Interviewer: The target is a DUF5675 domain-containing protein from Sphingobacteriaceae.

Its sequence is: MKKIRIIRITKGKNSTLSHLYFEQRFLSYLLEDRMSTKKEAGLTCIPDGNYELCLNTTAPMNVRYQQRFPTLHKGMLEVTGIPNFKGVFLHIGNNFKDTKGCPLTGHYWLKAGEDFQVCQSAFAYLQVYPILLSVLRKEGKCSLSVIDQTEGDMIWT

The starting minibinder is: QLSKKEIKELKELALKLGDEIIEIYKKNDGSEKKSEKELRKFYKKHKKDIKKLVEFFQKNQPKDEELMNAAHLLKMLFFYLTQ

Predicted structure:
């Protein structure tokens, strides 16, 4: 069941602008690291593929999010099932330097030189989180696809 | 049924109004709370146009990223201020 989709739309020099969908509903923009066929820890986004979203209550990031959102936070939204990737969360941040391989939520985007940045990241996160949390609490996990729809020459040719 | 010219005018209006929303956010350091009064005033001023654009984008998904950016901002403003 492919309920969640991350669709990669446009590449920057060090960043990828993506869309986050739940079923047919656009939820937010995502900012990801640059695409590469070779994993570079903290510098490249996860590969295209089929994964799962799960609730993570044990990672250290939970402490910061519990303090920031004490009534909302019930665990981090973790993308799991990625070969050789651990600790990939949907989280808050504005540019590729904040991501370290994680997708960052955004309410809108702007260009910053040859890269994208997302804006109102926390606001977007607060719109997305309750929707995805509700699904995870009901079903335990949720299918997630990462799909490349960018144009032009691929970086890893 | 909308003409090609009317569609172009709607898209241009969406981009203009989207940019104005972004400027309101920028003036208020990205704070939704600080932006709320200006956003309500903006909505009242452009109410008919925003409703028309939201209805248009519900039936005609944007294929351009800048238009998508604007459409999303307009939809969020519309649904939050009419609840």

Designer: All structures and outcomes here are computed predictions, untested by experiment.

Interviewer: What happens with Met68 to Arg and His72 to Asn, both in the binder's third helix?

Designer: The variant is predicted to bind far worse. In the starting design, Met68 rests against the target's His19 and Phe26, and His72 against its Phe26 and His107. With the replacements, no reliable binding arrangement emerges. This patch of rings may suit the new polar groups poorly, but neither replacement can be blamed alone. The starting design remains the baseline.

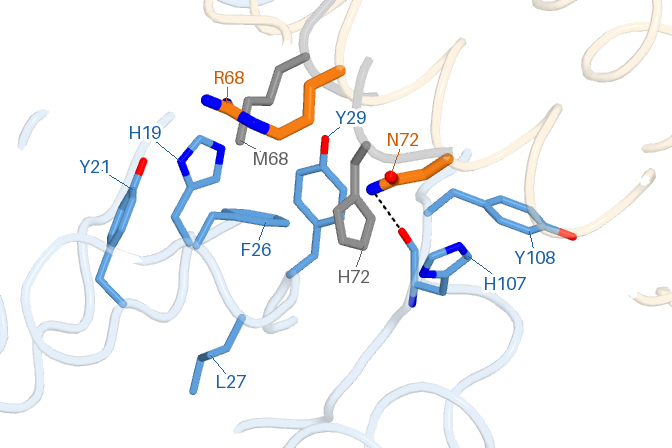
Met68 to Arg and His72 to Asn, with old side chains gray, new ones orange, and target residues including His19, Phe26 and His107 blue. Dashes in these pictures mark polar contacts in a single prediction; the text follows the consensus of the predictions, so the two can differ.

Interviewer: And Asn69 to Thr, in the same helix?

Designer: It ranks far lower and is dropped. Asn69 lies against the target's Tyr108 and Trp109, and hydrogen bonds to the backbone of Trp109. Its own backbone bonds to target Tyr29. With threonine, the binder's placement becomes uncertain. A shorter, branched side chain probably cannot reproduce that fit.

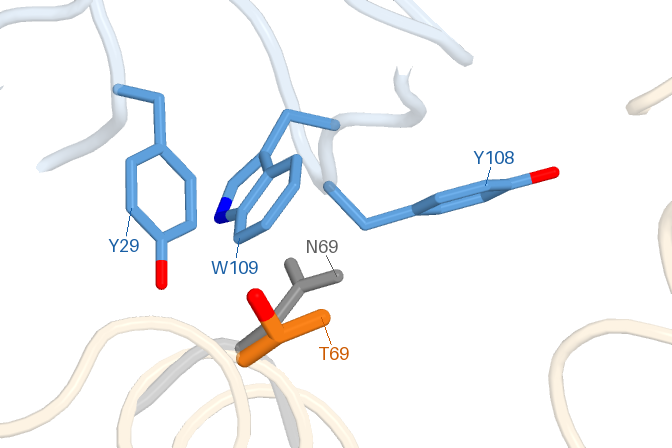
Asn69 to Thr, overlaid on the baseline pose beside target Tyr29, Tyr108 and Trp109.

Interviewer: What about Met76 to Arg, further along that helix?

Designer: That is predicted to boost binding, and it becomes the baseline. Methionine touches the target's His107, Phe123 and Gln127, while arginine keeps His107 and Phe123. Binder Tyr25 and Leu73 also lose touch with target His107, and binder Glu32 with target Phe123. The contacts therefore don't explain the gain, though the site may prefer a more polar residue.

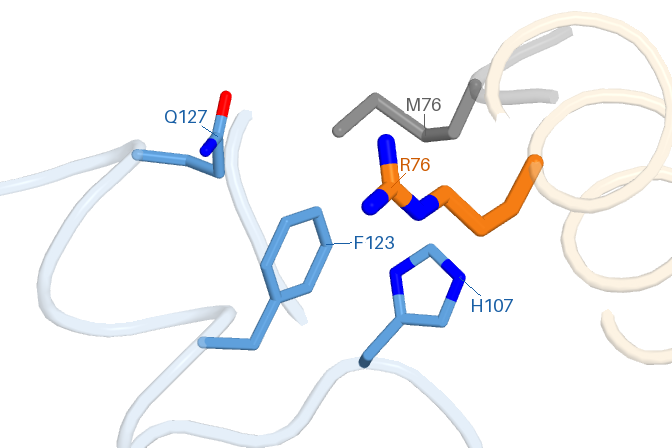
Met76 to Arg with target His107, Phe123 and Gln127.

Interviewer: How does Lys11 to Leu fare, in the first helix?

Designer: The predicted effect is negative, so lysine stays. Lys11 has no consistent partner on the target, whereas leucine reaches target Trp156. An added hydrophobic contact is no guarantee of improvement, and the contacts leave the cause of this decline unclear.

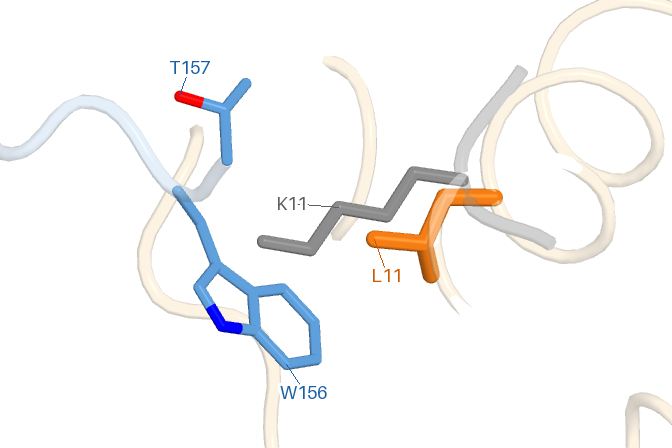
Lys11 to Leu near target Trp156 and Thr157.

Interviewer: What does Asn69 to His do?

Designer: This variant is predicted to bind much more weakly and is set aside. Histidine still contacts the target's Tyr108 and Trp109 and bonds to the Trp109 backbone. However, the backbone hydrogen bond to target Tyr29 gives way to simple packing. Binder Glu66 also loses target Trp109, while binder Glu32 gains a hydrogen bond to target Gln120. My inference is that the bulkier ring disturbs a closely fitted site.

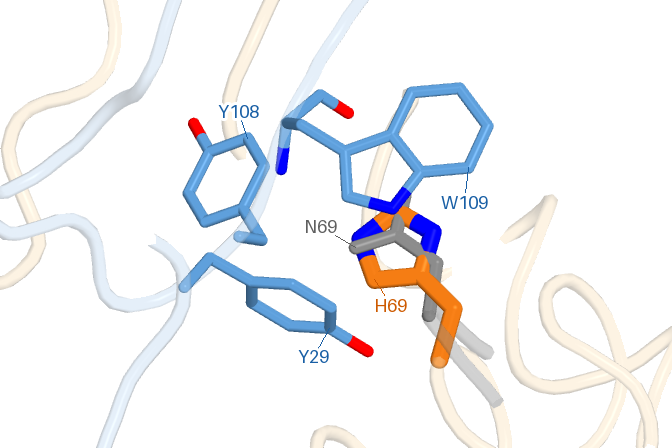
Asn69 to His among target Tyr29, Tyr108 and Trp109.

Interviewer: And Leu81 to Ala, near the end of the third helix?

Designer: It is predicted to diminish binding, so the baseline holds. Neither residue makes lasting contact with the target, and a new contact between binder Glu65 and target Leu17 doesn't explain the decline. Leucine might help support the binder's own fold.

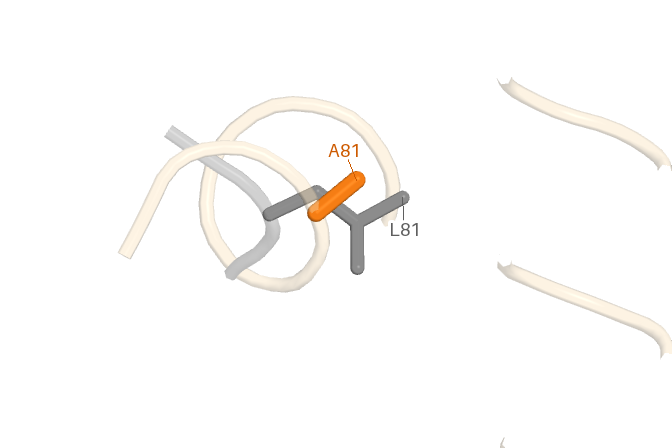
Leu81 to Ala, with no target residue near enough to be drawn.

Interviewer: What comes of Ile22 to Met in the first helix, together with Pro62 to Lys in a loop?

Designer: The pair ranks far lower, and neither is kept. Ile22 nestles against the target's Tyr108 and Leu110, while Pro62 has no regular target contact. The variant has no well-defined position on the target. Flexible methionine may fit that hydrophobic patch less well, or losing proline may loosen the loop, but these effects can't be separated.

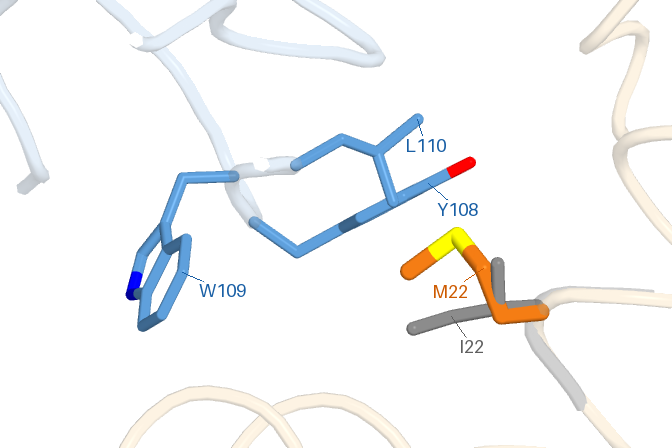
Ile22 to Met, overlaid on the baseline pose beside target Tyr108, Trp109 and Leu110.

Interviewer: How about Ile22 to Glu with Tyr25 to Phe, both in the first helix?

Designer: The predicted effect is strongly negative, leaving the baseline unchanged. Binder Tyr25 lies against target Tyr108 and Gln120, so it shares Tyr108 with Ile22. The variant yields no trustworthy complex. Placing a charge against target Tyr108 and Leu110 is plausibly costly, although removing the hydroxyl at binder position 25 could also contribute.

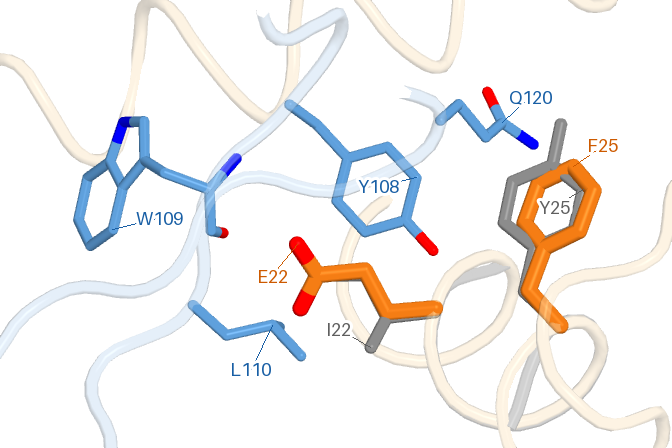
Ile22 to Glu and Tyr25 to Phe, overlaid on the baseline pose near target Tyr108, Leu110 and Gln120.

Interviewer: What is the result for Asn69 to Asp?

Designer: It is predicted to bind far worse, so asparagine stays. The contacts with target Tyr29, Tyr108 and Trp109 can no longer be assigned with confidence. Aspartate has almost the same shape as asparagine, but it is charged and its side chain cannot donate a hydrogen bond. That suggests the site needs the neutral amide as well as a matching size.

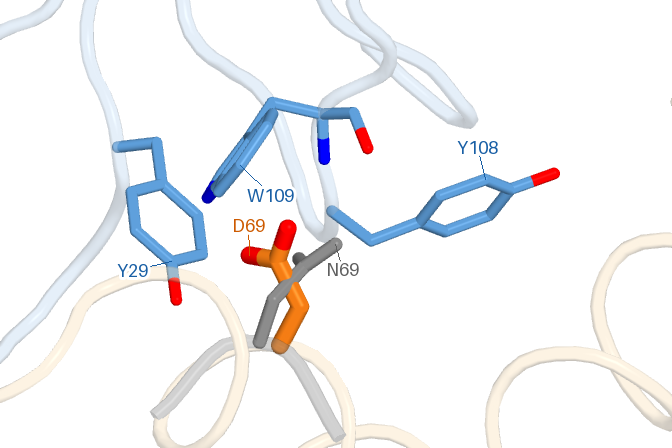
Asn69 to Asp, overlaid on the baseline pose with target Tyr29, Tyr108 and Trp109.

Interviewer: And Met68 to Val?

Designer: That is predicted to diminish binding sharply and is not carried forward. Methionine spans the target's His19 and Phe26, whereas the valine variant finds no convincing placement. Valine is also hydrophobic, but it may be too short to reach those rings, and its branching near the backbone is less favorable in a helix.

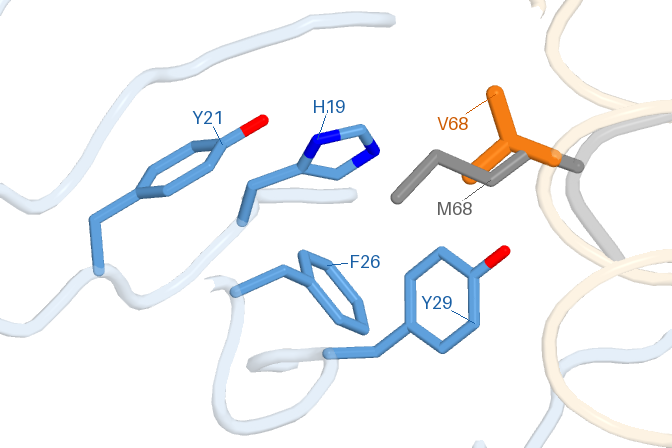
Met68 to Val with target His19, Tyr21, Phe26 and Tyr29.

Interviewer: What about Glu65 to Tyr, early in the third helix, combined with Asn69 to Glu?

Designer: This variant ranks far below the baseline, and both replacements are discarded. Glu65 touches the target's Ile9 and His19 and hydrogen bonds to that histidine. The pair thus alters two hydrogen-bonding residues, and the resulting complex is too uncertain to read. Given the other replacements of Asn69, glutamate there could be enough to explain the loss, so tyrosine's effect is unknown.

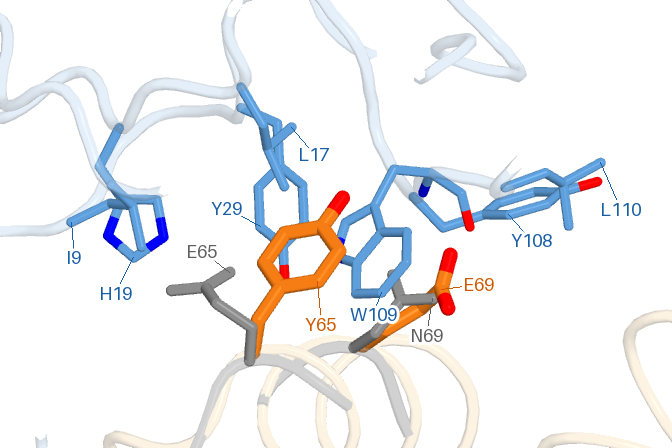
Glu65 to Tyr and Asn69 to Glu, overlaid on the baseline pose near target Ile9, His19, Tyr29 and Trp109.

Interviewer: How does Leu73 to His turn out, in the middle of that helix?

Designer: It is predicted to bind much more weakly, and leucine is retained. Leu73 sits against the ring of target Tyr108, while with histidine the binding arrangement is unresolved. The spot seems to favor a nonpolar side chain over a polar ring.

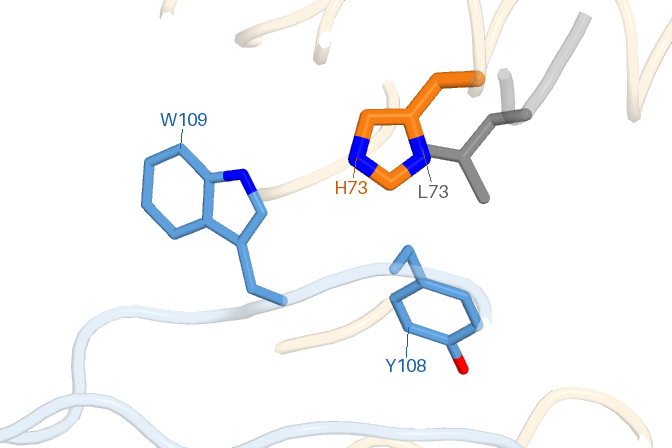
Leu73 to His beside target Tyr108 and Trp109.

Interviewer: And Lys11 to Glu with Glu65 to Pro?

Designer: Together they have a large negative predicted effect, so neither stays. Position 11 has no stable target contact before or after. Proline at 65 touches target Trp109 but gives up target Ile9 and His19, including the hydrogen bond. The binder shifts, and its Glu66 forms a salt bridge with target Lys111. I suspect the lost bond or proline's backbone constraints, though the replacement at 11 may matter too.

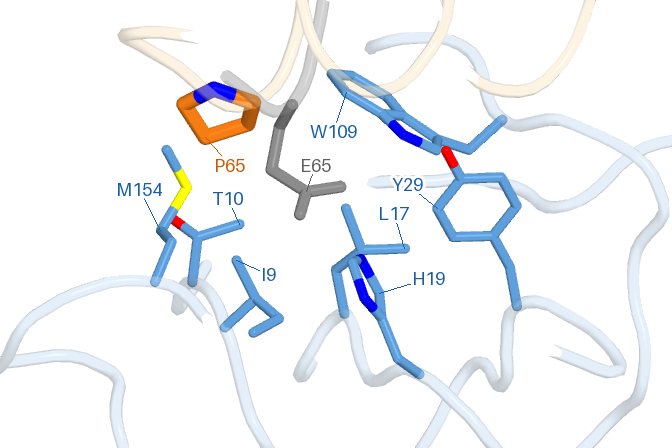
Glu65 to Pro with target residues including Ile9, Leu17, His19 and Trp109.

Interviewer: What happens with Leu73 to Asp?

Designer: The variant ranks far lower and is dropped. Leucine's contact with target Tyr108 has no dependable counterpart, because the binder can't be placed reliably. Shielding a carboxylate from water is expensive, so this fits the same inference as histidine: position 73 appears to need hydrophobic packing.

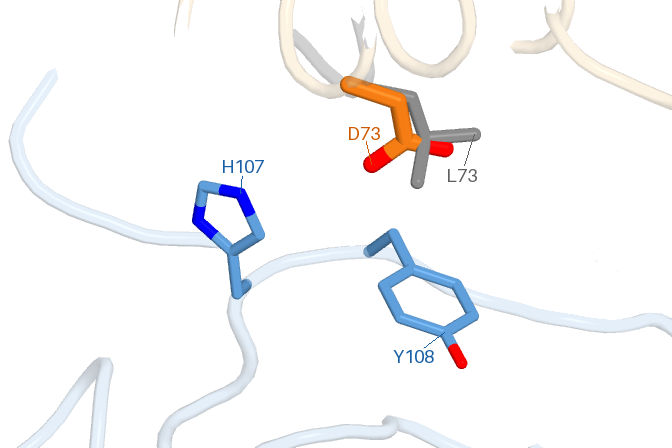
Leu73 to Asp, overlaid on the baseline pose beside target His107 and Tyr108.

Interviewer: How about Tyr25 to Asp with Met68 to His?

Designer: This variant is predicted to bind more tightly, and both replacements join Arg76 in the baseline. Asp25 keeps tyrosine's contacts with target Tyr108 and Gln120 and adds hydrogen bonds to both. His68 keeps methionine's contacts with target His19 and Phe26, and also meets target Tyr29, bonding to it through both side chain and backbone. Elsewhere, binder Glu32 regains target Phe123, while Arg76 leaves that ring and hydrogen bonds to target Gln127. Both replacements may help by adding polar bonds while preserving packing, but neither can take the credit alone.

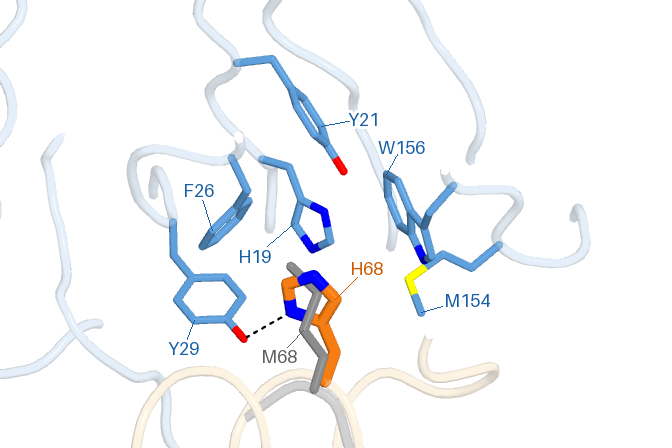
Met68 to His with target residues including His19, Phe26 and Tyr29.

Interviewer: And Arg76 to Thr?

Designer: The predicted effect is positive, and threonine is carried forward. Arg76 contacts target His107 and bonds to target Gln127, but it also lies near the target's Arg25, another positive charge. Threonine gives up Gln127 and rests against target His107 and Phe123. Binder His72 gains a hydrogen bond to target His107, and binder Asp64 and Glu65 pick up packing against target Trp156 and His19, respectively. A small, neutral, polar residue may relieve the repulsion and let the helix settle more comfortably.

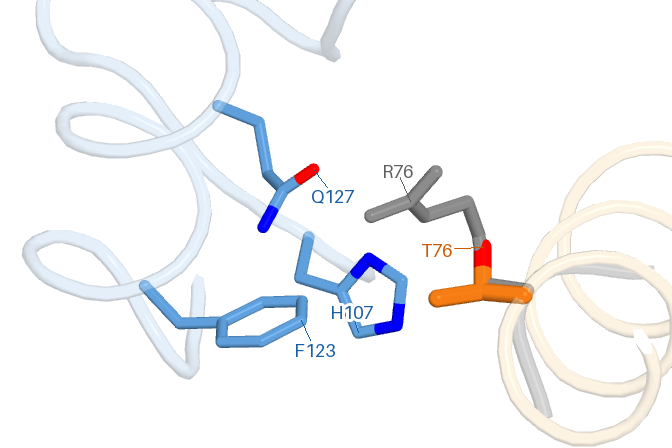
Arg76 to Thr with target His107, Phe123 and Gln127.

Interviewer: Which design ranks highest overall?

Designer: The one combining Tyr25 to Asp, Met68 to His and Met76 to Thr, the last reached by way of arginine. It is predicted to bind far better than the starting design, and its interface is modelled with confidence.

Its sequence is: QLSKKEIKELKELALKLGDEIIEIDKKNDGSEKKSEKELRKFYKKHKKDIKKLVEFFQKNQPKDEELHNAAHLLKTLFFYLTQ

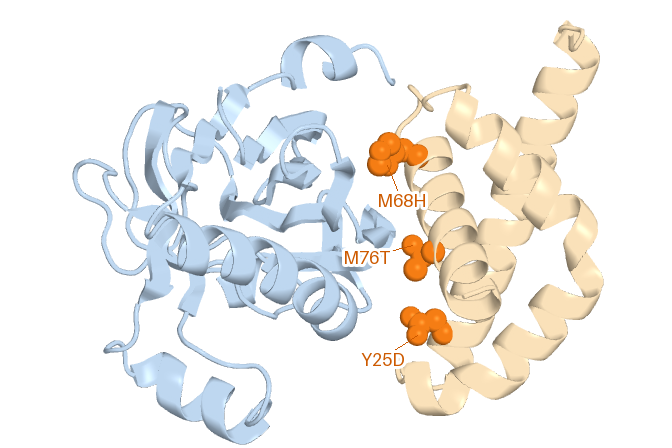
The whole final complex, with the target pale blue, the binder pale orange, and side chains that differ from the start as orange spheres.

Interviewer: So what does this target want from a binder?

Designer: The predictions favor a helix laid across the target's aromatic surface, combining packing with well-placed hydrogen bonds. The binder's third helix carries most of this. The clearest preference is for Asn69, whose compact, neutral amide bonds to the backbone of target Trp109. Around it, the favored design has Glu65 bonding to target His19 and Trp109, His68 reaching target His19, Phe26 and Tyr29, and His72 meeting target Phe26 and His107. Small, polar Thr76 suits the spot beside target His107 and Phe123.

Around target Tyr108, the predictions favor hydrophobic Ile22 and Leu73, with Asp25 bonding to that tyrosine and to target Gln120. The preferences for Ile22, Asp25, Glu65, His68 and His72 are less certain, because they rest on paired replacements.

The predictions argue against threonine, histidine or aspartate at binder position 69, polar or charged residues at 73, and a short, branched residue such as valine at 68. They also favor keeping Lys11 and Leu81, even though neither is a steady part of the interface.